# Mutations at a nanobody's interface with a DUF1934 protein

A tyrosine on a β-strand marks the binding site on the target, a DUF1934 domain-containing protein from unclassified Eubacteriales. Around it lie a methionine-rich surface, an acidic loop and a loop bearing proline and cysteine.

Target sequence: MVERAVKIEVKGTSDGQTIELKTTGKYIKKNESEYLEYLDDDNVRNYMKIEKDSIYLTKYTNPPTNMIFKEKEKHEFKYQTPCGSMDMSILTKELKVNQQGYDYDICIRYDMIVSEEIMEKELTILVR

Starting nanobody: EVQLVESGGGLVQAGGSLRLSCVASGIGEPMKNAAWYRQPPGNERDWVATITIMLRKYADSVKGRFTVSRDNAKNTLYLQMNSLEPEDTATYYCWDADRKIWGQGTLVTVSS

Here is the predicted structure of the unmutated complex.
Amino acid sequence: MVERAVKIEVKGTSDGQTIELKTTGKYIKKNESEYLEYLDDDNVRNYMKIEKDSIYLTKYTNPPTNMIFKEKEKHEFKYQTPCGSMDMSILTKELKVNQQGYDYDICIRYDMIVSEEIMEKELTILVR
Amino acid sequence: EVQLVESGGGLVQAGGSLRLSCVASGIGEPMKNAAWYRQPPGNERDWVATITIMLRKYADSVKGRFTVSRDNAKNTLYLQMNSLEPEDTATYYCWDADRKIWGQGTLVTVSS
């Protein structure tokens, strides 16, 4: 098992709004699997499993929210909050994972679907 | 003790803009799940907007005109209100859904 402190930059676009996060987190390699762990601006722990053709993201809401990003696939999940519970899905249009040594450039273009509303989103993650 | 204090209300002409703030004191963590409500004179409190970790949602009557946001470093929730109409006249309240507490309200009056 290998653990490294890393600098993580997350940039997201949703409905024309851009959100940026610069933080430190952990890169973890365990049993040939690679993971990132970091806190977002809401102090919510994020745990991301990185594979060549897929990204598995858990946001530690209460209960946890589990999202799957696989190119050209639609994956459903439940998002529960004190404001209500929603059945949601992610349709991943494009997933690029570029690795150079220990550096990652990840880009995900996807639709987040809630009820009948479609929110087009783009997520870029840089790991240094 | 946790308190929510709204500010930014006032008198504004139709078509104008206001930005409301809701400052939370005495909390150790950000307002992750919160909402704005409004109570028009002589009426019940109506939902306006909700902000969660992943989503922003709006009542149909305010979509495209109002924007909810937050600044976690300042423990502050915002409501940007554009293209105001007389029907937007109300006392506006913030609600912290995690802690189940209300602010005391700020009055917005929109004149013709």
């Amino acid at each position: 098992m290998v653990e490294r402190a890393v600098k993580i930059e997350v940039k997201g676009t949703s409905d024309g709004q851009t959100i940026e996060l610069k933080t430190t987190g952990k890169y973890i390699k365990k049993n040939e699997s690679e993971y990132l762990e970091y806190l977002d601006d809401d102090n919510v722990r994020n745990y991301m499993k990185i594979e060549k053709d897929s990204i598995y993201l858990t946001k530690y809401t209460n209960p946890p929210t589990n999202m799957i990003f696989k190119e050209k696939e639609k994956h459903e999940f439940k998002y529960q909050t004190p404001c209500g519970s929603m059945d949601m899905s992610i349709l991943t249009k494009e997933l690029k994972v570029n690795q150079q040594g220990y550096d990652y450039d990840i880009c995900i273009r996807y639709d987040m679907i809630v009820s009948e509303e479609i929110m087009e989103k783009e997520l870029t993650i840089l790991v240094r | 003790e946790v308190q929510l204090v709204e500010s930014g209300g006032g008198l504004v002409q139709a078509g104008g803009s206001l930005r409301l703030s809701c400052v939370a004191s005495g909390i150790g963590e950000p307002m992750k799940n919160a909402a704005w409500y409004r109570q028009p004179p002589g009426n019940e409190r109506d939902w306006v907007a909700t902000i969660t970790i992943m989503l922003r949602k709006y009542a149909d009557s305010v979509k495209g005109r109002f924007t909810v946001s937050r600044d976690n470093a300042k423990n502050t929730l915002y409501l940007q209100m554009n293209s105001l109409e007389p029907e937007d006249t109300a006392t506006y309240y913030c609600w912290d859904a995690d802690r189940k507490i209300w602010g005391q309200g700020t009055l917005v009056t929109v004149s013709s």

All complex structures are predicted, and effects on binding are judged from their computed interface scores rather than measured. Numbering is sequential along each chain and follows no antibody scheme.

The starting nanobody's CDR2 lies against that tyrosine, target Y79, and the nearby methionines. CDR1 meets both target loops, and CDR3 touches target P82. Framework residues K63 and R70 form salt bridges with target E117 and D42, respectively. All mutations are in the nanobody, and each mutant is compared with its parent, the best design so far.

## T52D/M54V

In CDR2, T52 hydrogen-bonds to target Y79, while M54 rests against target K59, M67, F77, Y79 and M112. T52D/M54V is predicted to weaken binding greatly. No reliable pose emerges; a partly buried charge, a shortened hydrophobic side chain or both may be responsible.

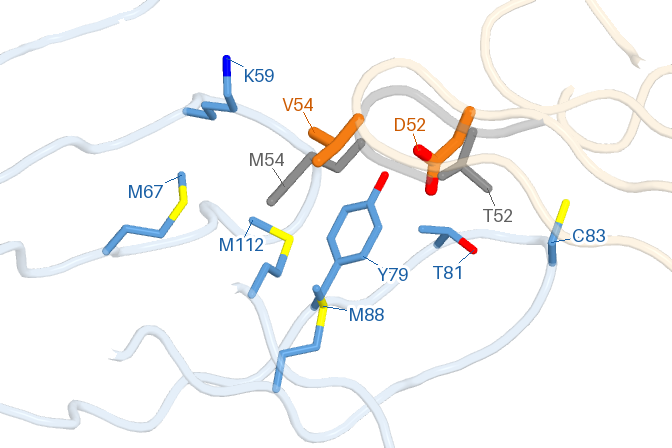
T52D/M54V overlaid on the parent's pose near target M67, Y79 and T81, with old side chains gray, new ones orange and target residues blue. In every panel, a dashed line is a polar contact in that particular model; the text follows the consensus of the predictions, so the two can differ.

## P30N/N33Y

In CDR1, P30 grazes the target's acidic loop and N33 touches target P82. P30N/N33Y leaves predicted affinity essentially unchanged and is not kept. Y33 adds target T81, but nanobody T52 loses target T81 and C83, so gains and losses may cancel.

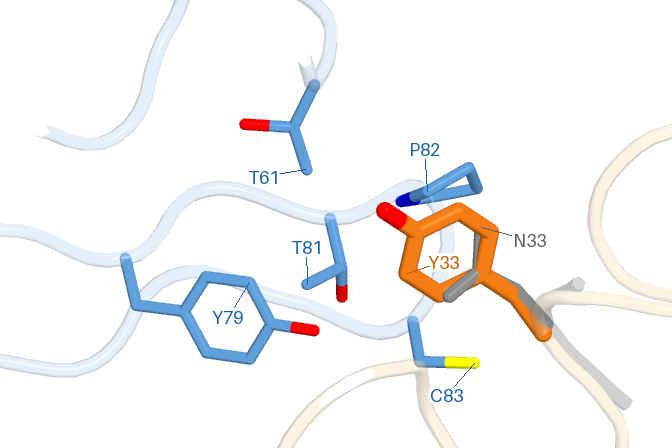
N33Y beside target T81, P82 and C83.

## E29D/K32R

CDR1 residue E29 has no steady partner, and K32 lies against target D42 and V44. E29D/K32R is expected to enhance affinity and becomes the parent. R32 keeps the lysine's contacts and adds hydrogen bonds to the backbone of target D42 and N43, while D29 only brushes N43. Arginine's several hydrogen-bond donors plausibly suit this loop, although neither mutation is tested alone.

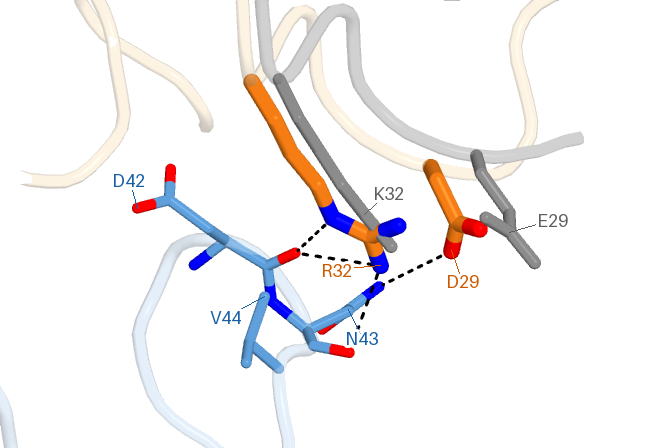
E29D/K32R at target D42, N43 and V44.

## T50K/T52V/K57L/D98F

In CDR2, T50 touches target C83, T52 hydrogen-bonds to target Y79, and K57 meets target M86; D98 in CDR3 skims target P82. The predicted effect of T50K/T52V/K57L/D98F is strongly negative. The complex cannot be placed with confidence. Loss of the T52 hydroxyl is one possible cause among several.

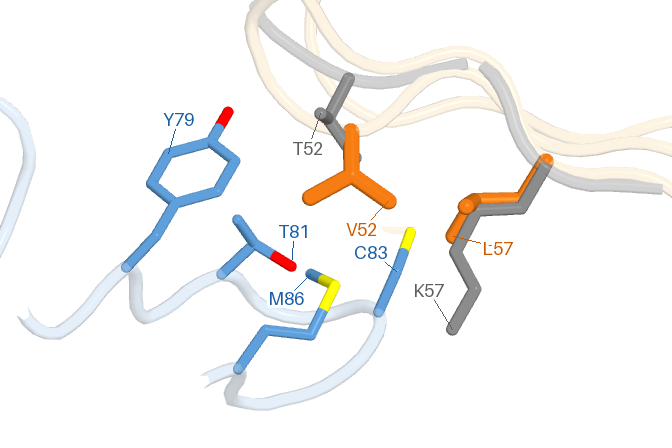
T52V and K57L overlaid on the parent's pose near target Y79 and M86.

## T52M/A97F

T52 fits among target Y79, T81 and C83, and A97 in CDR3 touches target P82. T52M/A97F is inferior by the score. F97 reaches both target P82 and C83, but M52 retains only T81. Methionine cannot replace the hydroxyl's bond to Y79, a loss that may outweigh the added aromatic contact.

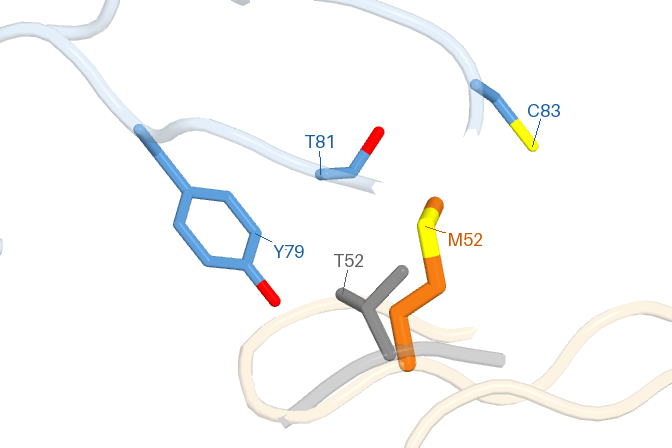
T52M near target Y79, T81 and C83.

## N33L/T52K

N33L/T52K replaces two small polar residues that contact target P82 and Y79, respectively. It is expected to reduce affinity sharply. With no dependable pose, the cause is uncertain, but a long, charged lysine probably fits poorly in the threonine's space.

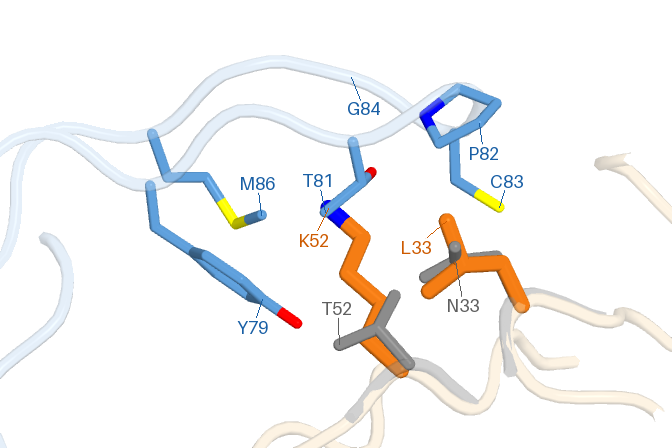
N33L/T52K overlaid on the parent's pose near target Y79, T81 and P82.

## N33L/I53L

N33 borders target P82, while I53 in CDR2 touches target D42 and hydrogen-bonds through its backbone to target Y79. N33L/I53L is far inferior by the score. The pose is too uncertain for contacts to explain this. The polarity of N33 or the branching of I53 could matter.

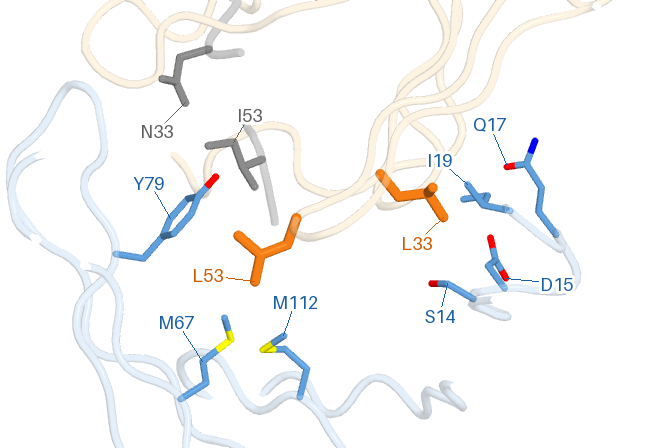
N33L/I53L with target Q17, I19, M67 and Y79.

## G28L/R32L/I53P/K57R

G28 in CDR1 grazes target N43, R32 bonds to the acidic loop's backbone, I53 bonds to target Y79, and K57 touches target M86. G28L/R32L/I53P/K57R is predicted to weaken binding. R57 gains a salt bridge to target E117, but the hydrogen bonds at nanobody positions 32 and 53 disappear. Leucine has no side-chain donor and proline no backbone NH, which may explain the net loss.

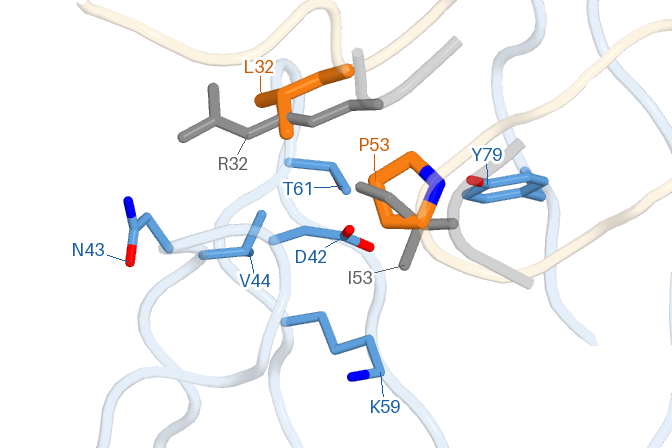
R32L and I53P near target D42, N43, T61 and Y79.

## R32D/M54L/A97F/D98E

R32 holds the target's acidic loop, M54 covers the patch around target M67, and A97 and D98 lie by target P82. For R32D/M54L/A97F/D98E, the predicted effect is large and negative. No credible pose is found. Repulsion between the new D32 and target D41 and D42 is a reasonable suspect, though the mutations cannot be separated.

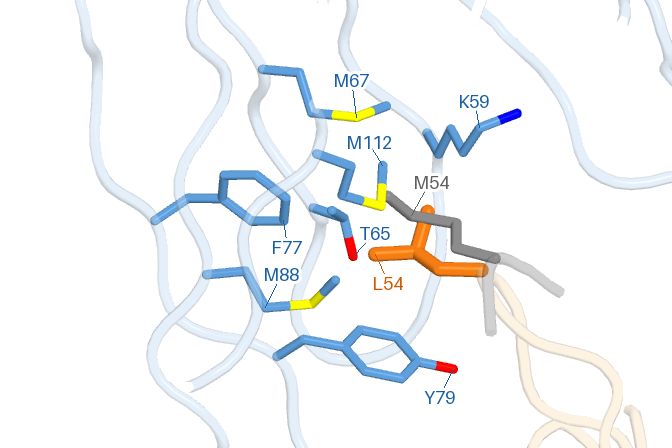
M54L among target K59, M67, F77 and Y79.

## M54L/L55F

M54 contacts target K59, M67, F77, Y79 and M112, and its neighbor L55 contacts target Y79, M86, M88, V114 and M119. M54L/L55F is predicted to strengthen binding and is carried forward.

L54 keeps the methionine's packing partners, adds target M88 and makes a backbone hydrogen bond to target K121. F55 exchanges target Y79 for M112. Nanobody N33 gains a hydrogen bond to Y79 as T52 loses its own. Flexible methionines accommodate aliphatic and aromatic groups well, so the pair may fill this surface more closely.

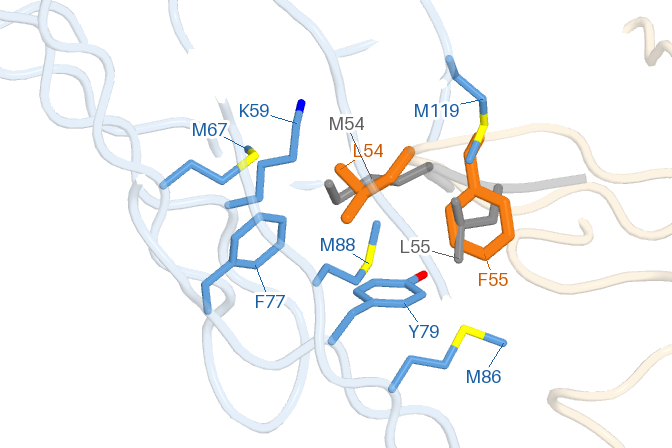
M54L/L55F against target M67, F77, Y79, M86, M88 and M119.

## A97Y/D98E

In the new parent, A97 touches target C83 and D98 just reaches target P82. A97Y/D98E is expected to reduce affinity. Both new side chains contact P82, but nanobody K100 loses that residue, N33 loses target T81, and I53 no longer packs against target Y79. The larger CDR3 residues may unsettle their neighbors in this parent.

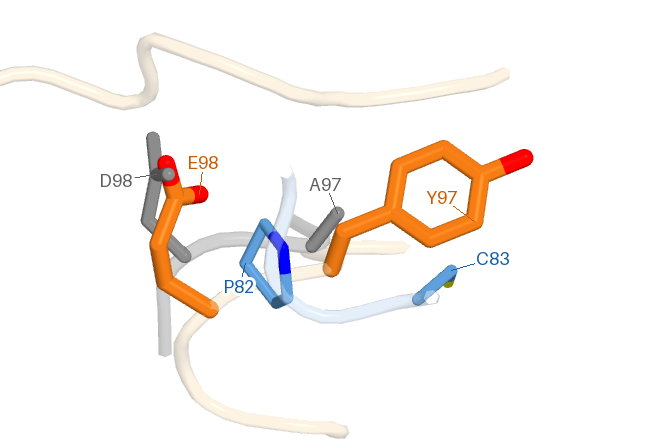
A97Y/D98E beside target P82 and C83.

## T52S/K57S

T52 now rests against target Y79 and K57 against target E117. Shortening both with T52S/K57S gives a mutant that is inferior by the score. S52 still touches Y79, but S57 has no stable partner, and nanobody L54 loses target M67. Looser CDR2 packing or the loss of a positive charge near E117 could account for the result.

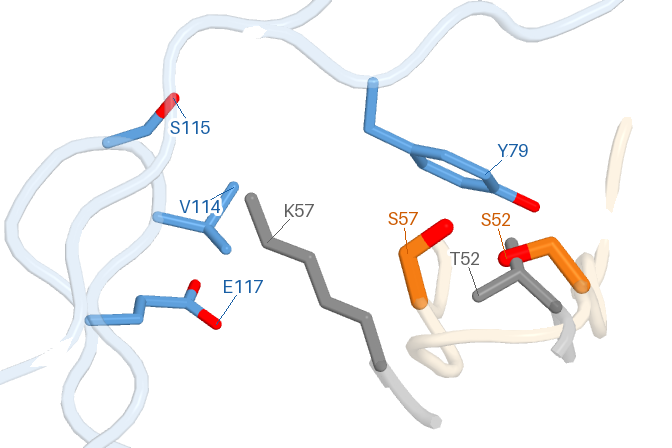
T52S/K57S near target Y79, V114 and E117.

## N33Y/R56T/A97Y/D98E

N33 hydrogen-bonds to target Y79, and R56 in CDR2 bonds to target Q17 and touches I19 beside it. A97 and D98 lie by target C83 and P82. N33Y/R56T/A97Y/D98E is superior by the score and becomes the parent.

Y33 lies against target T81 and P82, Y97 touches target C83, and T56 makes no lasting contact. Nanobody T52 regains its hydrogen bond to target Y79, and D29 gains one to target N43. Since A97Y/D98E alone is unfavorable in the same parent, the improvement depends on N33Y, R56T or both. A tyrosine ring suits a proline surface, but the neutral result of P30N/N33Y suggests that any benefit depends on context.

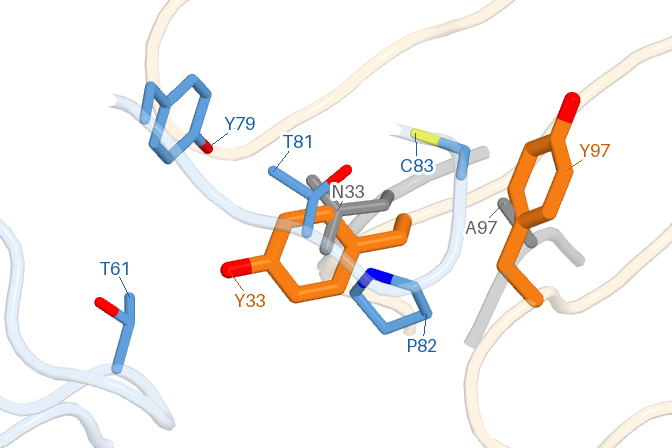
N33Y and A97Y around target T81, P82 and C83.

## I53V/Y97H

I53 now spans target D42 and K59, and Y97 meets target C83. The predicted effect of I53V/Y97H is negative. H97 touches target P82 and C83, while V53 keeps only its backbone bond to target Y79. Nanobody T52 and L54 both lose hydrogen bonds to Y79, so the smaller valine may brace CDR2 less well.

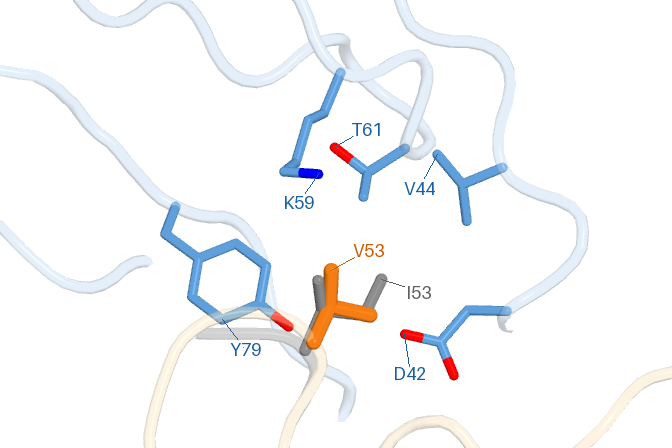
I53V near target D42, K59 and Y79.

## I53Y/Y97R

I53Y/Y97R alters the same residues, which face target D42 and K59 and target C83, respectively. It is predicted to weaken binding substantially. The pose shifts: Y53 spreads over target D42, V44, T61 and Y79, R97 finds no steady contact, and nanobody D29 and P30 lose contacts with the acidic loop. The ring may be too bulky at position 53, and arginine may be a poor partner for C83.

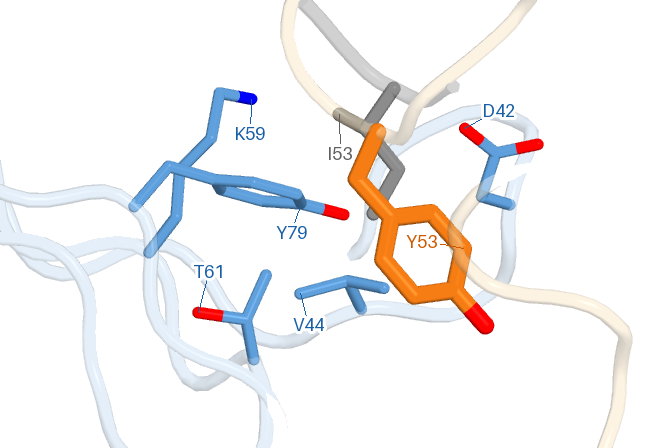
I53Y among target D42, V44, T61 and Y79.

## R32S/L54V

R32 bonds to the backbone of target D42 and N43, while L54 sits among target M67, F77, Y79 and M112. R32S/L54V is expected to reduce affinity greatly. No trustworthy pose remains, perhaps because the shorter side chains fall short of the acidic loop and the hydrophobic patch at once.

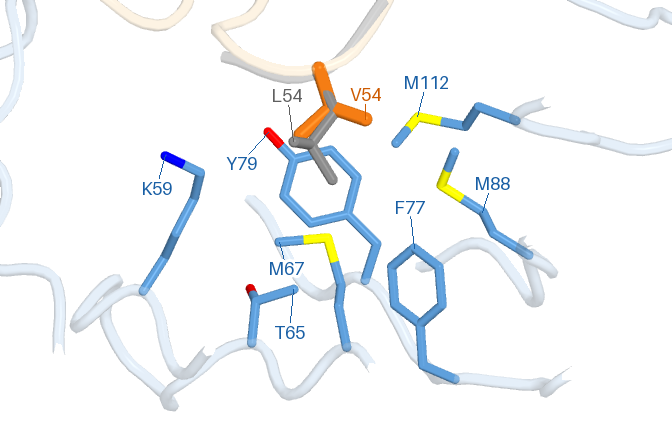
L54V overlaid on the parent's pose near target M67, F77, Y79 and M112.

## The final design

The best design carries E29D/K32R/N33Y/M54L/L55F/R56T/A97Y/D98E. It is far superior to the starting nanobody by the score, and its interface is predicted with moderate confidence.

Final sequence: EVQLVESGGGLVQAGGSLRLSCVASGIGDPMRYAAWYRQPPGNERDWVATITILFTKYADSVKGRFTVSRDNAKNTLYLQMNSLEPEDTATYYCWDYERKIWGQGTLVTVSS

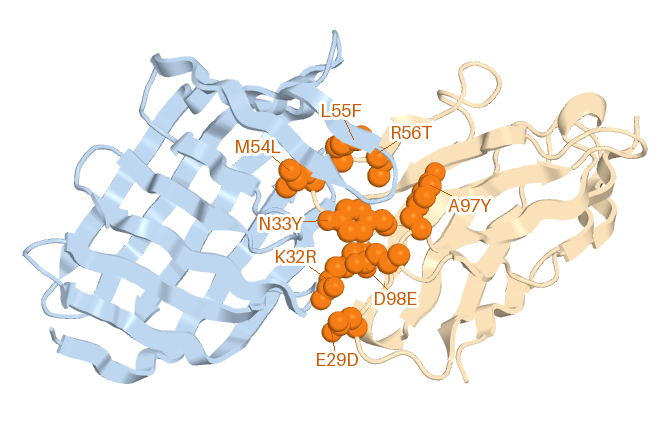
The final complex, with the target pale blue, the nanobody pale orange and side chains that differ from the start as orange spheres.

## What the target wants from a binder

The predictions favor a CDR2 fitted closely around target Y79: a small, hydrogen-bonding threonine at nanobody position 52, isoleucine with its backbone bond at 53, and leucine and phenylalanine at 54 and 55 to cover the target's methionines. At the acidic loop they favor arginine at position 32, alongside D29 and the unchanged framework residues R70 and N72. Tyrosines at nanobody positions 33 and 97 cover target T81 to C83, but are favored only in the combination that includes R56T and D98E.

The predictions disfavor mutants that replace T52 or I53, shorten position 54 to valine, put leucine at 33, or remove the positive charge at 32. Every mutant combines several mutations, so these preferences are inferences. Extra contacts at the target's proline-bearing loop do not appear to compensate for disturbed packing around Y79.